# Swapping side chains in a minibinder for ribosomal protein uS7

The target is small ribosomal subunit protein uS7: MSRRHAAEKKVIPGDPVYGSVVLERFINKVMLHGKKSIARKIVYGALERFAKRLGLENPLEGFEEALENAKPVLEVRSRRVGGATYQVPVEVAPDRRSCLAMQWIIKHARSKPGKCMEVGLANELIDCFNKQGATIKKREDTHRMAEANKAFAHYKW

The starting binder: DEERKERIRRLIKIVVIKFYEAANLVNETQAISAANEGLGDEEAVAAATAFIAEQQQYQLDLLDELKELEKLLAQ

Predicted complex (target, then binder):
């Protein structure tokens, strides 16, 4: 291939309030139907609630800690060999760790009955910061499956 | 005592086999769900999603059982 195309990607700007690229990516993942201004209001409101409840001086640093706690380091991937499918444990690339953590936080925040997204996000972020809740459970289950596949290597048939 | 340990080893092998059978069901159901999503069949996608979640919870339950069997084998 004689043409370069990956080197001309636009740089993703940081979010308008904190200048954080990571937070901007999170806002984009929260966005539905292209309504980014609504997603921004939801995320910033959630961060304000989150920081106030935990007594944090810097909401962005709190968000980054919550996100780090939610990141998986191992997962399984399916690999088809001939007609057989089996699971292979793999290390999660750093960018994918962030992606998975954000996806899980958003999914679990949305699934809370009777809560608006702003409150659901705040509650899920608080749980992640305290290393508990549905997202942390998903991380731990993901690791359990990966570790089991690693240990099963001598039982393979 | 050796009979007991051999019986536990056979149970462990069965648990591992069941774990991978559930993994295969998940992979097959994911492929079917992707095809149905392309056809716009929302009920089939929802049913597949629930089945996948059920199978993955079953896999986690099998891991708990495996831990108990490994404890018994170490006694």
């Amino acid at each position: 291939m004689s043409r370069r195309h990956a080197a001309e990607k636009k740089v993703i700007p940081g979010d308008p309030v904190y200048g954080s690229v990571v937070l901007e990516r999170f806002i984009n993942k929260v966005m539905l139907h292209g309504k980014k201004s609504i997603a921004r209001k939801i995320v910033y409101g959630a961060l304000e609630r989150f920081a106030k409840r935990l007594g944090l001086e810097n909401p962005l640093e709190g968000f980054e800690e919550a996100l780090e706690n939610a990141k998986p380091v191992l997962e399984v991937r399916s690999r088809r060999v001939g007609g057989a499918t089996y699971q292979v444990p793999v290390e999660v690339a750093p960018d994918r760790r962030s992606c998975l953590a954000m996806q899980w936080i958003i999914k679990h925040a949305r699934s809370k009955p009777g809560k608006c997204m702003e409150v659901g996000l705040a509650n899920e972020l608080i749980d992640c910061f305290n290393k508990q809740g549905a997202t942390i459970k998903k991380r731990e289950d993901t690791h359990r499956m990966a570790e089991a596949n690693k240990a099963f290597a001598h039982y393979k048939w | 005592d050796e009979e007991r340990k051999e019986r536990i080893r056979r149970l462990i092998k069965i648990v591992v086999i069941k774990f991978y059978e559930a993994a295969n069901l998940v992979n097959e159901t994911q492929a079917i769900s992707a095809a149905n999503e392309g056809l716009g069949d929302e009920e089939a996608v929802a049913a597949a999603t629930a089945f996948i979640a059920e199978q993955q919870q079953y896999q986690l339950d099998l891991l708990d059982e495996l831990k108990e069997l490994e404890k018994l084998l170490a006694q």

All structures and outcomes here are a model's predictions, plausible but untested by experiment.

## V16P and L60N

Q: Do the binder swaps V16P and L60N strengthen binding?

A: No, predicted binding gets weaker, and the mutant cannot be placed reliably. In the starting binder, our first reference, V16 in helix 1 rests against target F152 and Y155. L60 in helix 2 meets target D141 and M145, with a backbone hydrogen bond to R144. Proline may distort the helix, while asparagine gives up a greasy surface.

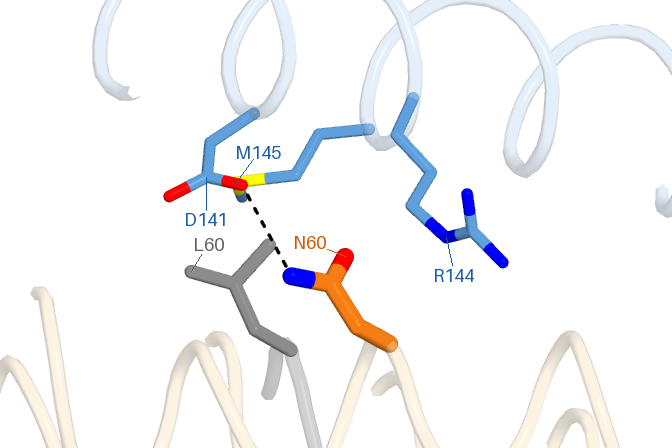
L60N near target D141, R144 and M145, with the old side chain gray, the new one orange and target residues blue. Only one of the repeated predictions is pictured each time, with dashes for its possible hydrogen bonds; some don't hold up in repeat predictions, and the text doesn't count them.

## N27F and Q56F

Q: Is the N27F, Q56F mutant better, worse or the same as the reference?

A: Far better, the model predicts, and it becomes the reference. In helix 1, N27 hydrogen-bonded to target S78 and touched T85; F27 lies across strand residues S78, R79, R80 and T85. In helix 2, F56 settles against target M145, which Q56 only grazed. Binder V15, F19 and Y20 also gain contacts. Broader nonpolar coverage probably helps, though the rings' contributions cannot be separated here.

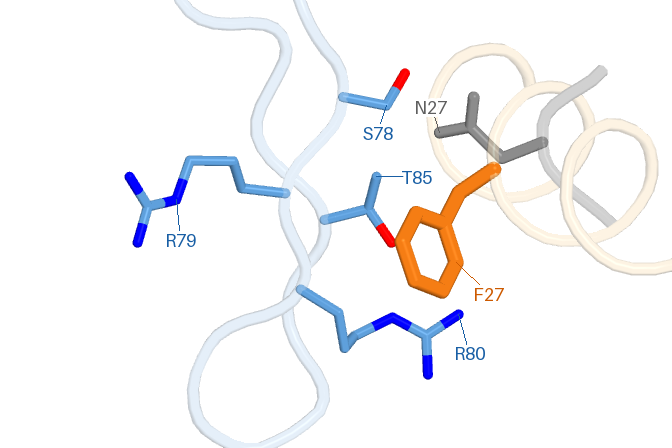
N27F beside target S78, R79, R80 and T85.

## F19L and A23F

Q: Is it true that F19L with A23F leaves binding unaffected?

A: No, computed binding drops sharply, and no dependable pose emerges. Both sit in helix 1, where F19 covered target A148, N149 and F152, and A23 met target Q87. Leucine may underfill the first site, or phenylalanine may crowd the second.

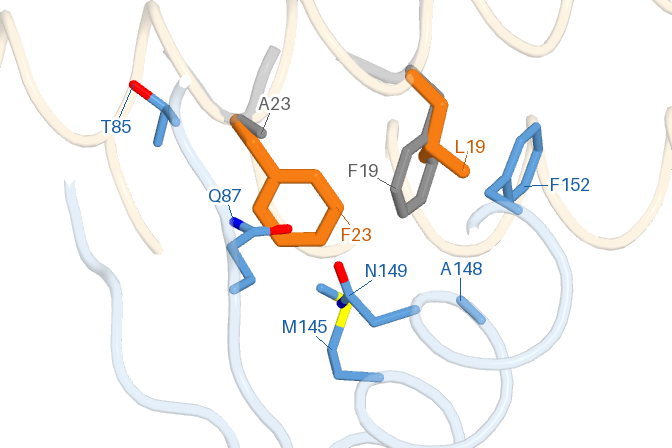
F19L and A23F overlaid on the reference pose, near target Q87, A148, N149 and F152.

## V16S and A23M

Q: Would V16S and A23M strengthen the binder's grip?

A: No, the predicted grip is much weaker, with the binder's position unresolved. Small, polar serine seems a poor replacement for valine against target F152 and Y155, and methionine adds bulk near target Q87.

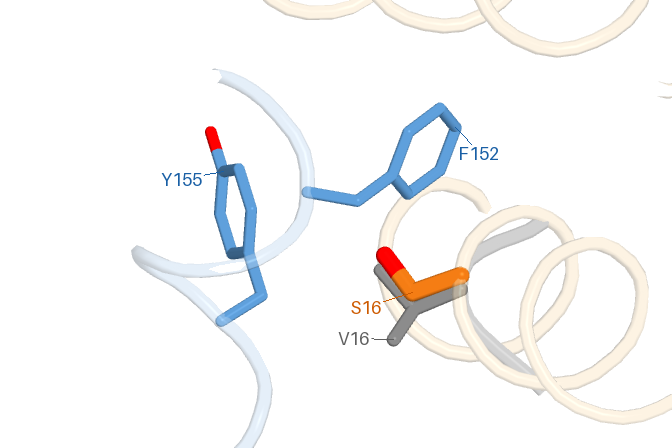
V16S superimposed on the reference pose, by target F152 and Y155.

## I17K and S33A

Q: Would I regret ordering I17K with S33A?

A: No, predicted binding improves, and both swaps carry forward. Neither helix 1 position touches the target consistently, before or after, and binder L60 loses its backbone hydrogen bond to target R144. The contacts don't explain the gain. Perhaps alanine steadies the helix, or lysine suits an exposed site.

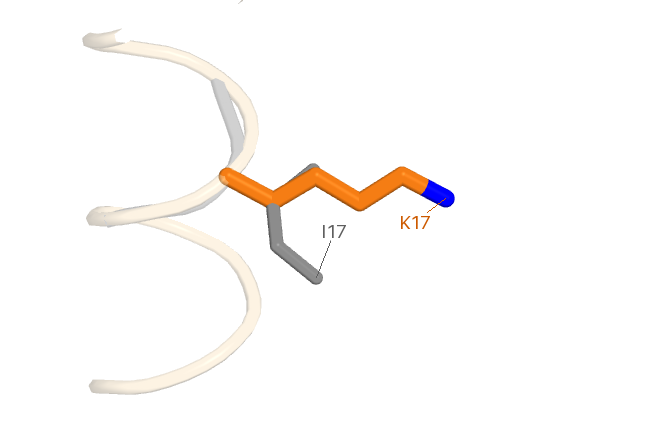
I17K, with no target residue near enough to show.

## V16L and N24S

Q: Do V16L and N24S strengthen binding?

A: No, modelled binding gets much weaker. L16 keeps target F152 but loses Y155, and nearby binder residues I12 and V15 lose their hold on those rings. Further along helix 1, N24 hydrogen-bonded to target R80 and T85, whereas S24 just brushes T85. Leucine may be the wrong shape, and serine too short.

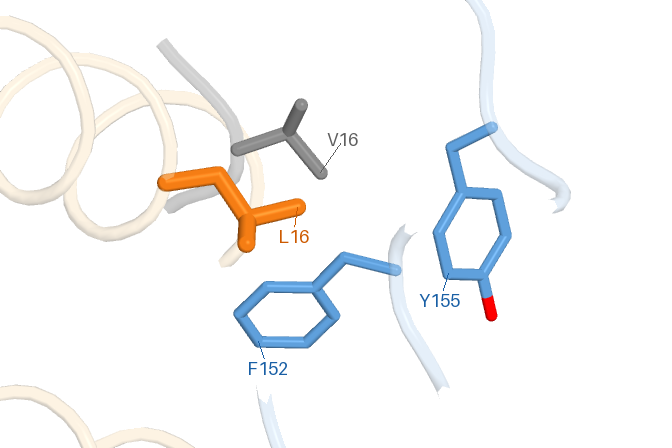
V16L next to target F152 and Y155.

## F27I and E70F

Q: Is the F27I, E70F mutant better, worse or the same?

A: Far worse in the prediction, which finds no convincing placement. Isoleucine lacks the flat face that F27 laid across target S78 to R80. In helix 2, E70 touched and hydrogen-bonded to target Y155, a bond phenylalanine's ring cannot reproduce. Either loss could matter.

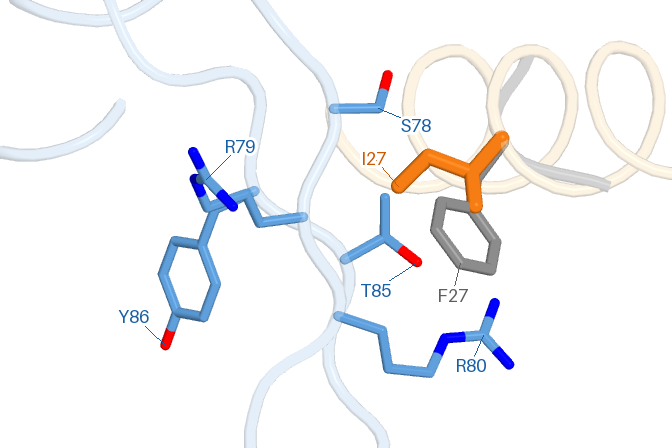
F27I laid onto the reference pose, near target S78, R79, R80 and T85.

## V16D and F56Y

Q: Is it true that V16D with F56Y makes no difference?

A: No, predicted binding falls steeply. D16 makes no lasting contact, and binder I12 and V15 again lose target Y155 and F152. Y56 only skims target Q87 and M145. A charge facing aromatic rings is a likely problem, though tyrosine's hydroxyl may contribute.

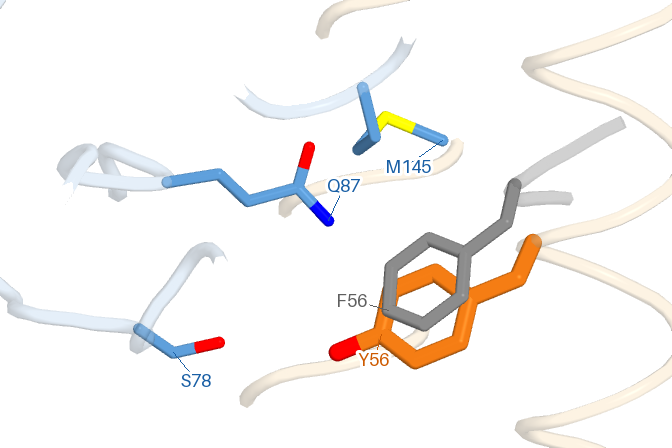
F56Y near target S78, Q87 and M145.

## Y20F and F27N

Q: Would Y20F and F27N tighten the grip?

A: No, the computed grip weakens greatly. Y20, in helix 1, hydrogen-bonded to the backbone of target F152 and A153; F20 still touches F152 but has no hydroxyl. N27 regains its hydrogen bond to target S78 while giving up R79 and R80. The salt bridge from binder K67 to target E147 also goes. Undoing a swap from the earlier gain plausibly explains part of the drop.

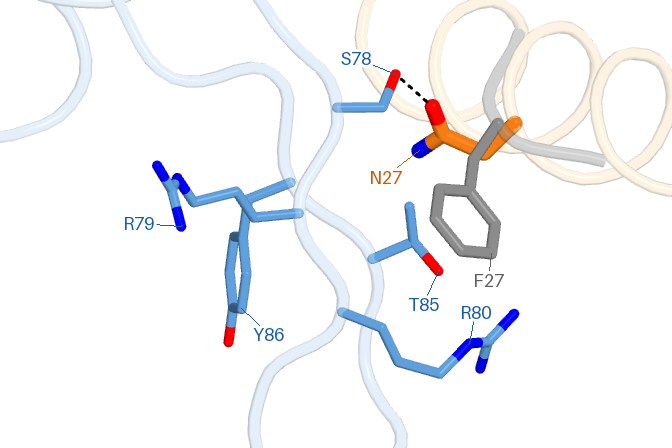
F27N beside target S78, R79, R80 and T85.

## F27L and L62V

Q: Are F27L and L62V swaps I'd regret?

A: Probably; predicted binding is much worse, and the docking is uncertain. L62, in helix 2, hardly reached target F152, so suspicion falls on losing F27's ring from the target strands. Valine could also weaken the helix.

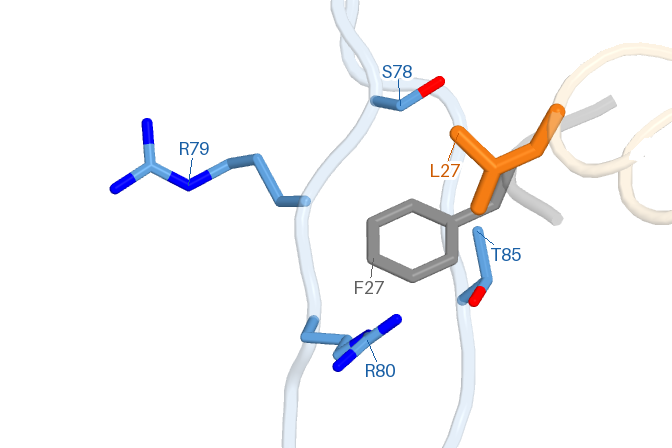
F27L by target S78, R79, R80 and T85.

## Y20W and L63R

Q: Does Y20W with L63R strengthen binding?

A: No, binding is predicted to be far weaker. W20 touches target F152 without tyrosine's backbone bonds. In helix 2, L63 lay against target E147, A148 and F152; R63 forms a salt bridge with E147 and touches A148, A151 and F152. But the binder shifts, and its D64 and K67 lose their bridges to target R144 and E147. A new charge pair need not be a net gain.

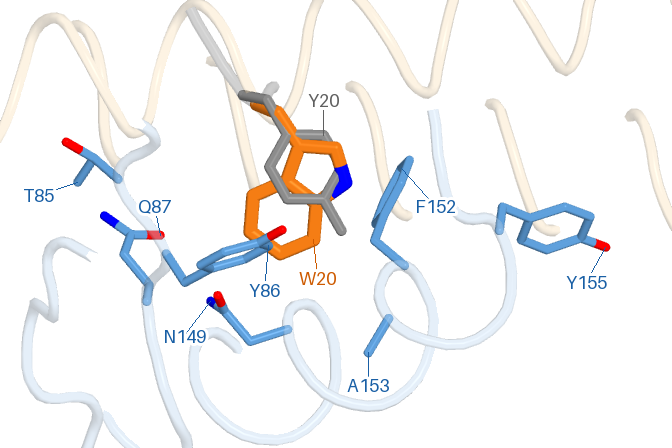
Y20W among target residues including Y86, F152 and A153.

## N24S and D64L

Q: Is the N24S, D64L mutant better, worse or the same?

A: Far worse by prediction, with no trustworthy pose. Both swaps replace polar links: N24's hydrogen bonds to target R80 and T85, and the salt bridge from D64, in helix 2, to target R144. N24S has now featured in two large drops, though never alone.

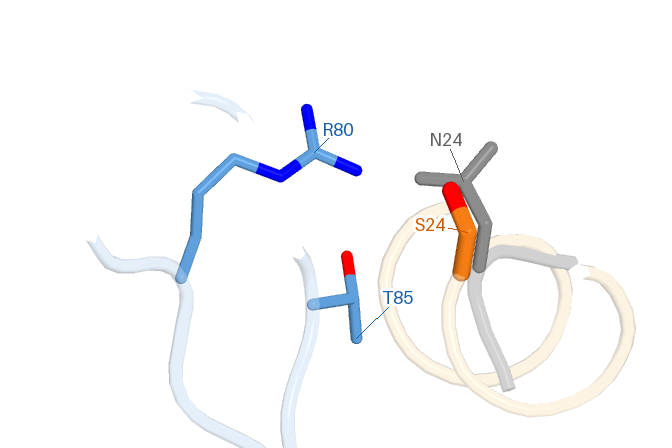
N24S overlaid on the reference pose, near target R80 and T85.

## L62F and L63M

Q: Is it true that L62F with L63M leaves binding alone?

A: No, expected binding drops heavily, and the model cannot settle on an arrangement. A ring at 62, on the fringe of target F152, may crowd its neighbors. Flexible methionine may fit target A148 and F152 less snugly than L63 did.

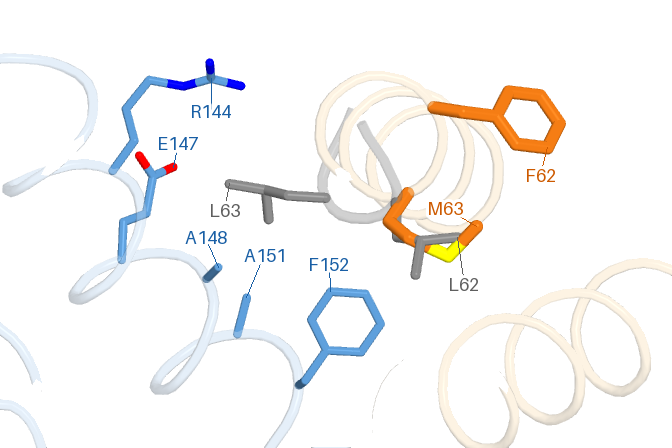
L63M and L62F superimposed on the reference pose, near target E147, A148 and F152.

## L63F and E68R

Q: Would L63F and E68R strengthen the grip?

A: Yes, predicted binding strengthens, and this mutant becomes the reference. F63 keeps target E147, A148 and F152 and adds A151, although binder K67 loses its bridge to E147. Position 68, also in helix 2, stays clear of the target either way. A rigid ring covering the small alanines is the likelier cause, but the charge reversal may contribute.

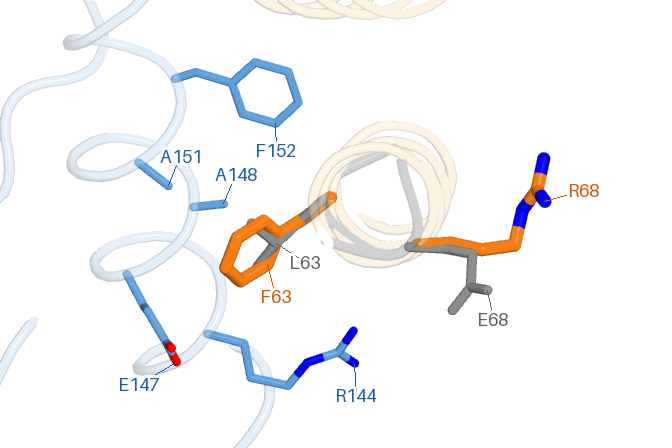
L63F and E68R, with target E147, A148, A151 and F152.

## F27M and F63T

Q: Would I regret ordering F27M with F63T?

A: Probably; modelled binding gets far worse. M27 keeps target S78, R80 and T85 but loses R79. T63 keeps target A148 and F152 but loses E147 and A151. Both cover less than the rings did, which may explain the fall.

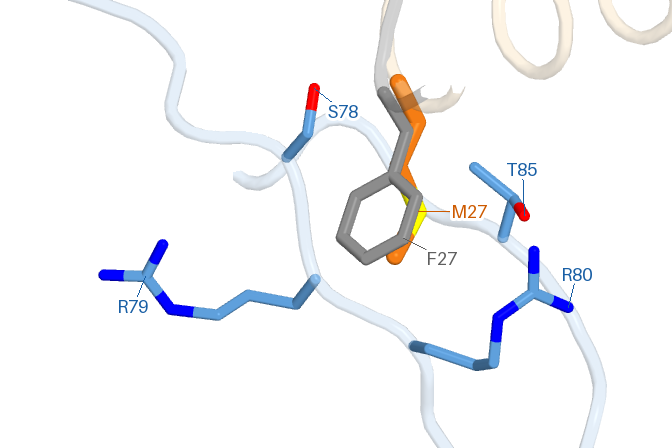
F27M against target S78, R79, R80 and T85.

## Y20M and F56S

Q: Do Y20M and F56S strengthen binding?

A: No, predicted binding stays about the same, so the reference stands. M20 trades tyrosine's contacts with target F152, A153 and K156 for Y86. S56 scarcely reaches target M145, and binder Q30 loses its hydrogen bond to target S78. Unless the swaps offset each other, neither ring is essential, hinting that N27F drove more of the early gain than Q56F.

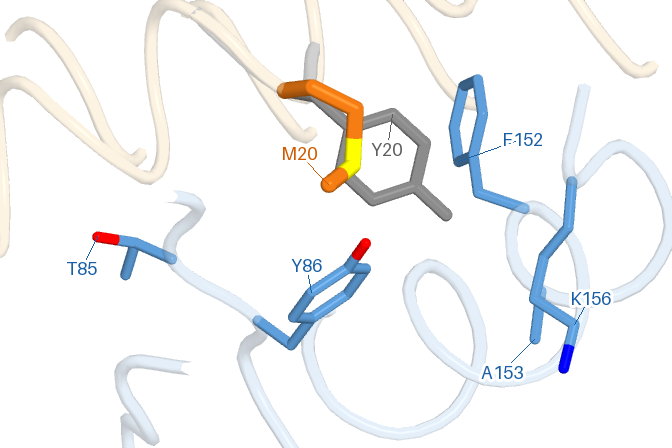
Y20M near target Y86, F152, A153 and K156.

## A23K and F27D

Q: Is the A23K, F27D mutant better, worse or the same?

A: Worse, as computed. K23 still meets target Q87, but D27 leaves the S78 to R80 patch and only grazes Q87. Binder N24 and Q30 lose their hydrogen bonds to the strands. Aspartate might seem suited to the target's arginines, yet no salt bridge appears.

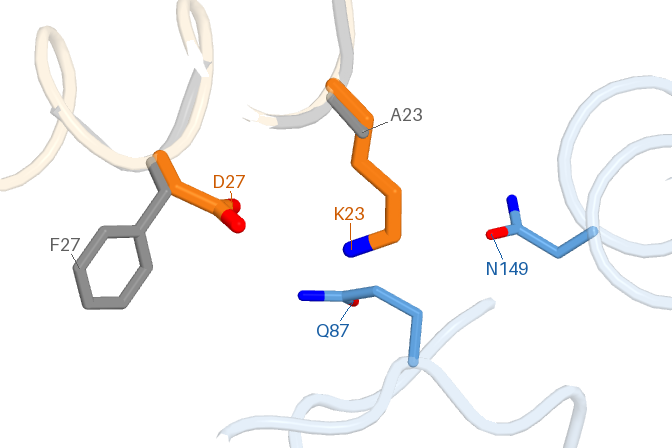
F27D and A23K near target Q87 and N149, with the old binder laid onto the new pose.

## What uS7 wants from a binder

The best design carries I17K, N27F, S33A, Q56F, L63F and E68R. It is predicted to bind far better than the start, and the model is confident of its interface.

Its sequence: DEERKERIRRLIKIVVKKFYEAANLVFETQAIAAANEGLGDEEAVAAATAFIAEQFQYQLDLFDELKRLEKLLAQ

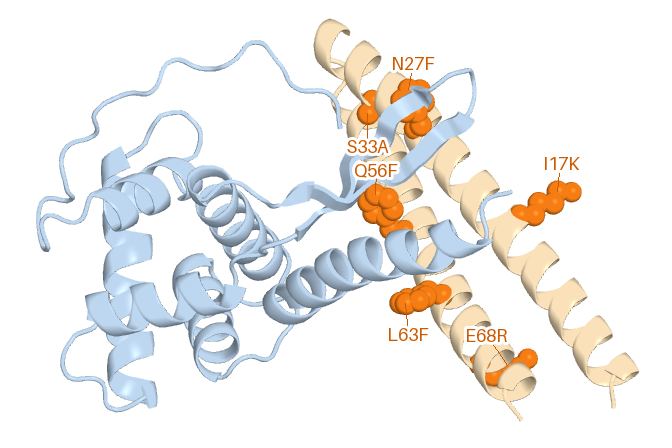
The final complex, with the target pale blue, the binder pale orange and side chains changed from the start as orange spheres.

The predictions favor nonpolar cover for target F152 and Y155, supplied by binder I12, V15, V16, F19 and L66. They also favor flat aromatic rings at 27, across the target strands, and at 63, over target A148 and A151. Binder L60 and F56 cover target M145, though 56 appears more forgiving, as does 20.

Polar links complete the modelled interface: binder N24 to target R80 and T85, Q30 to S78, Q59 to Q87, D64 to R144, and E70 to Y155.

Since every swap came with a partner, the cautions are inferences. The predictions favor keeping valine at 16, alanine at 23, asparagine at 24 and leucine at 62. Above all, they argue against trading the rings at 27 and 63 for smaller, more flexible or charged side chains, even when an opposite charge waits nearby.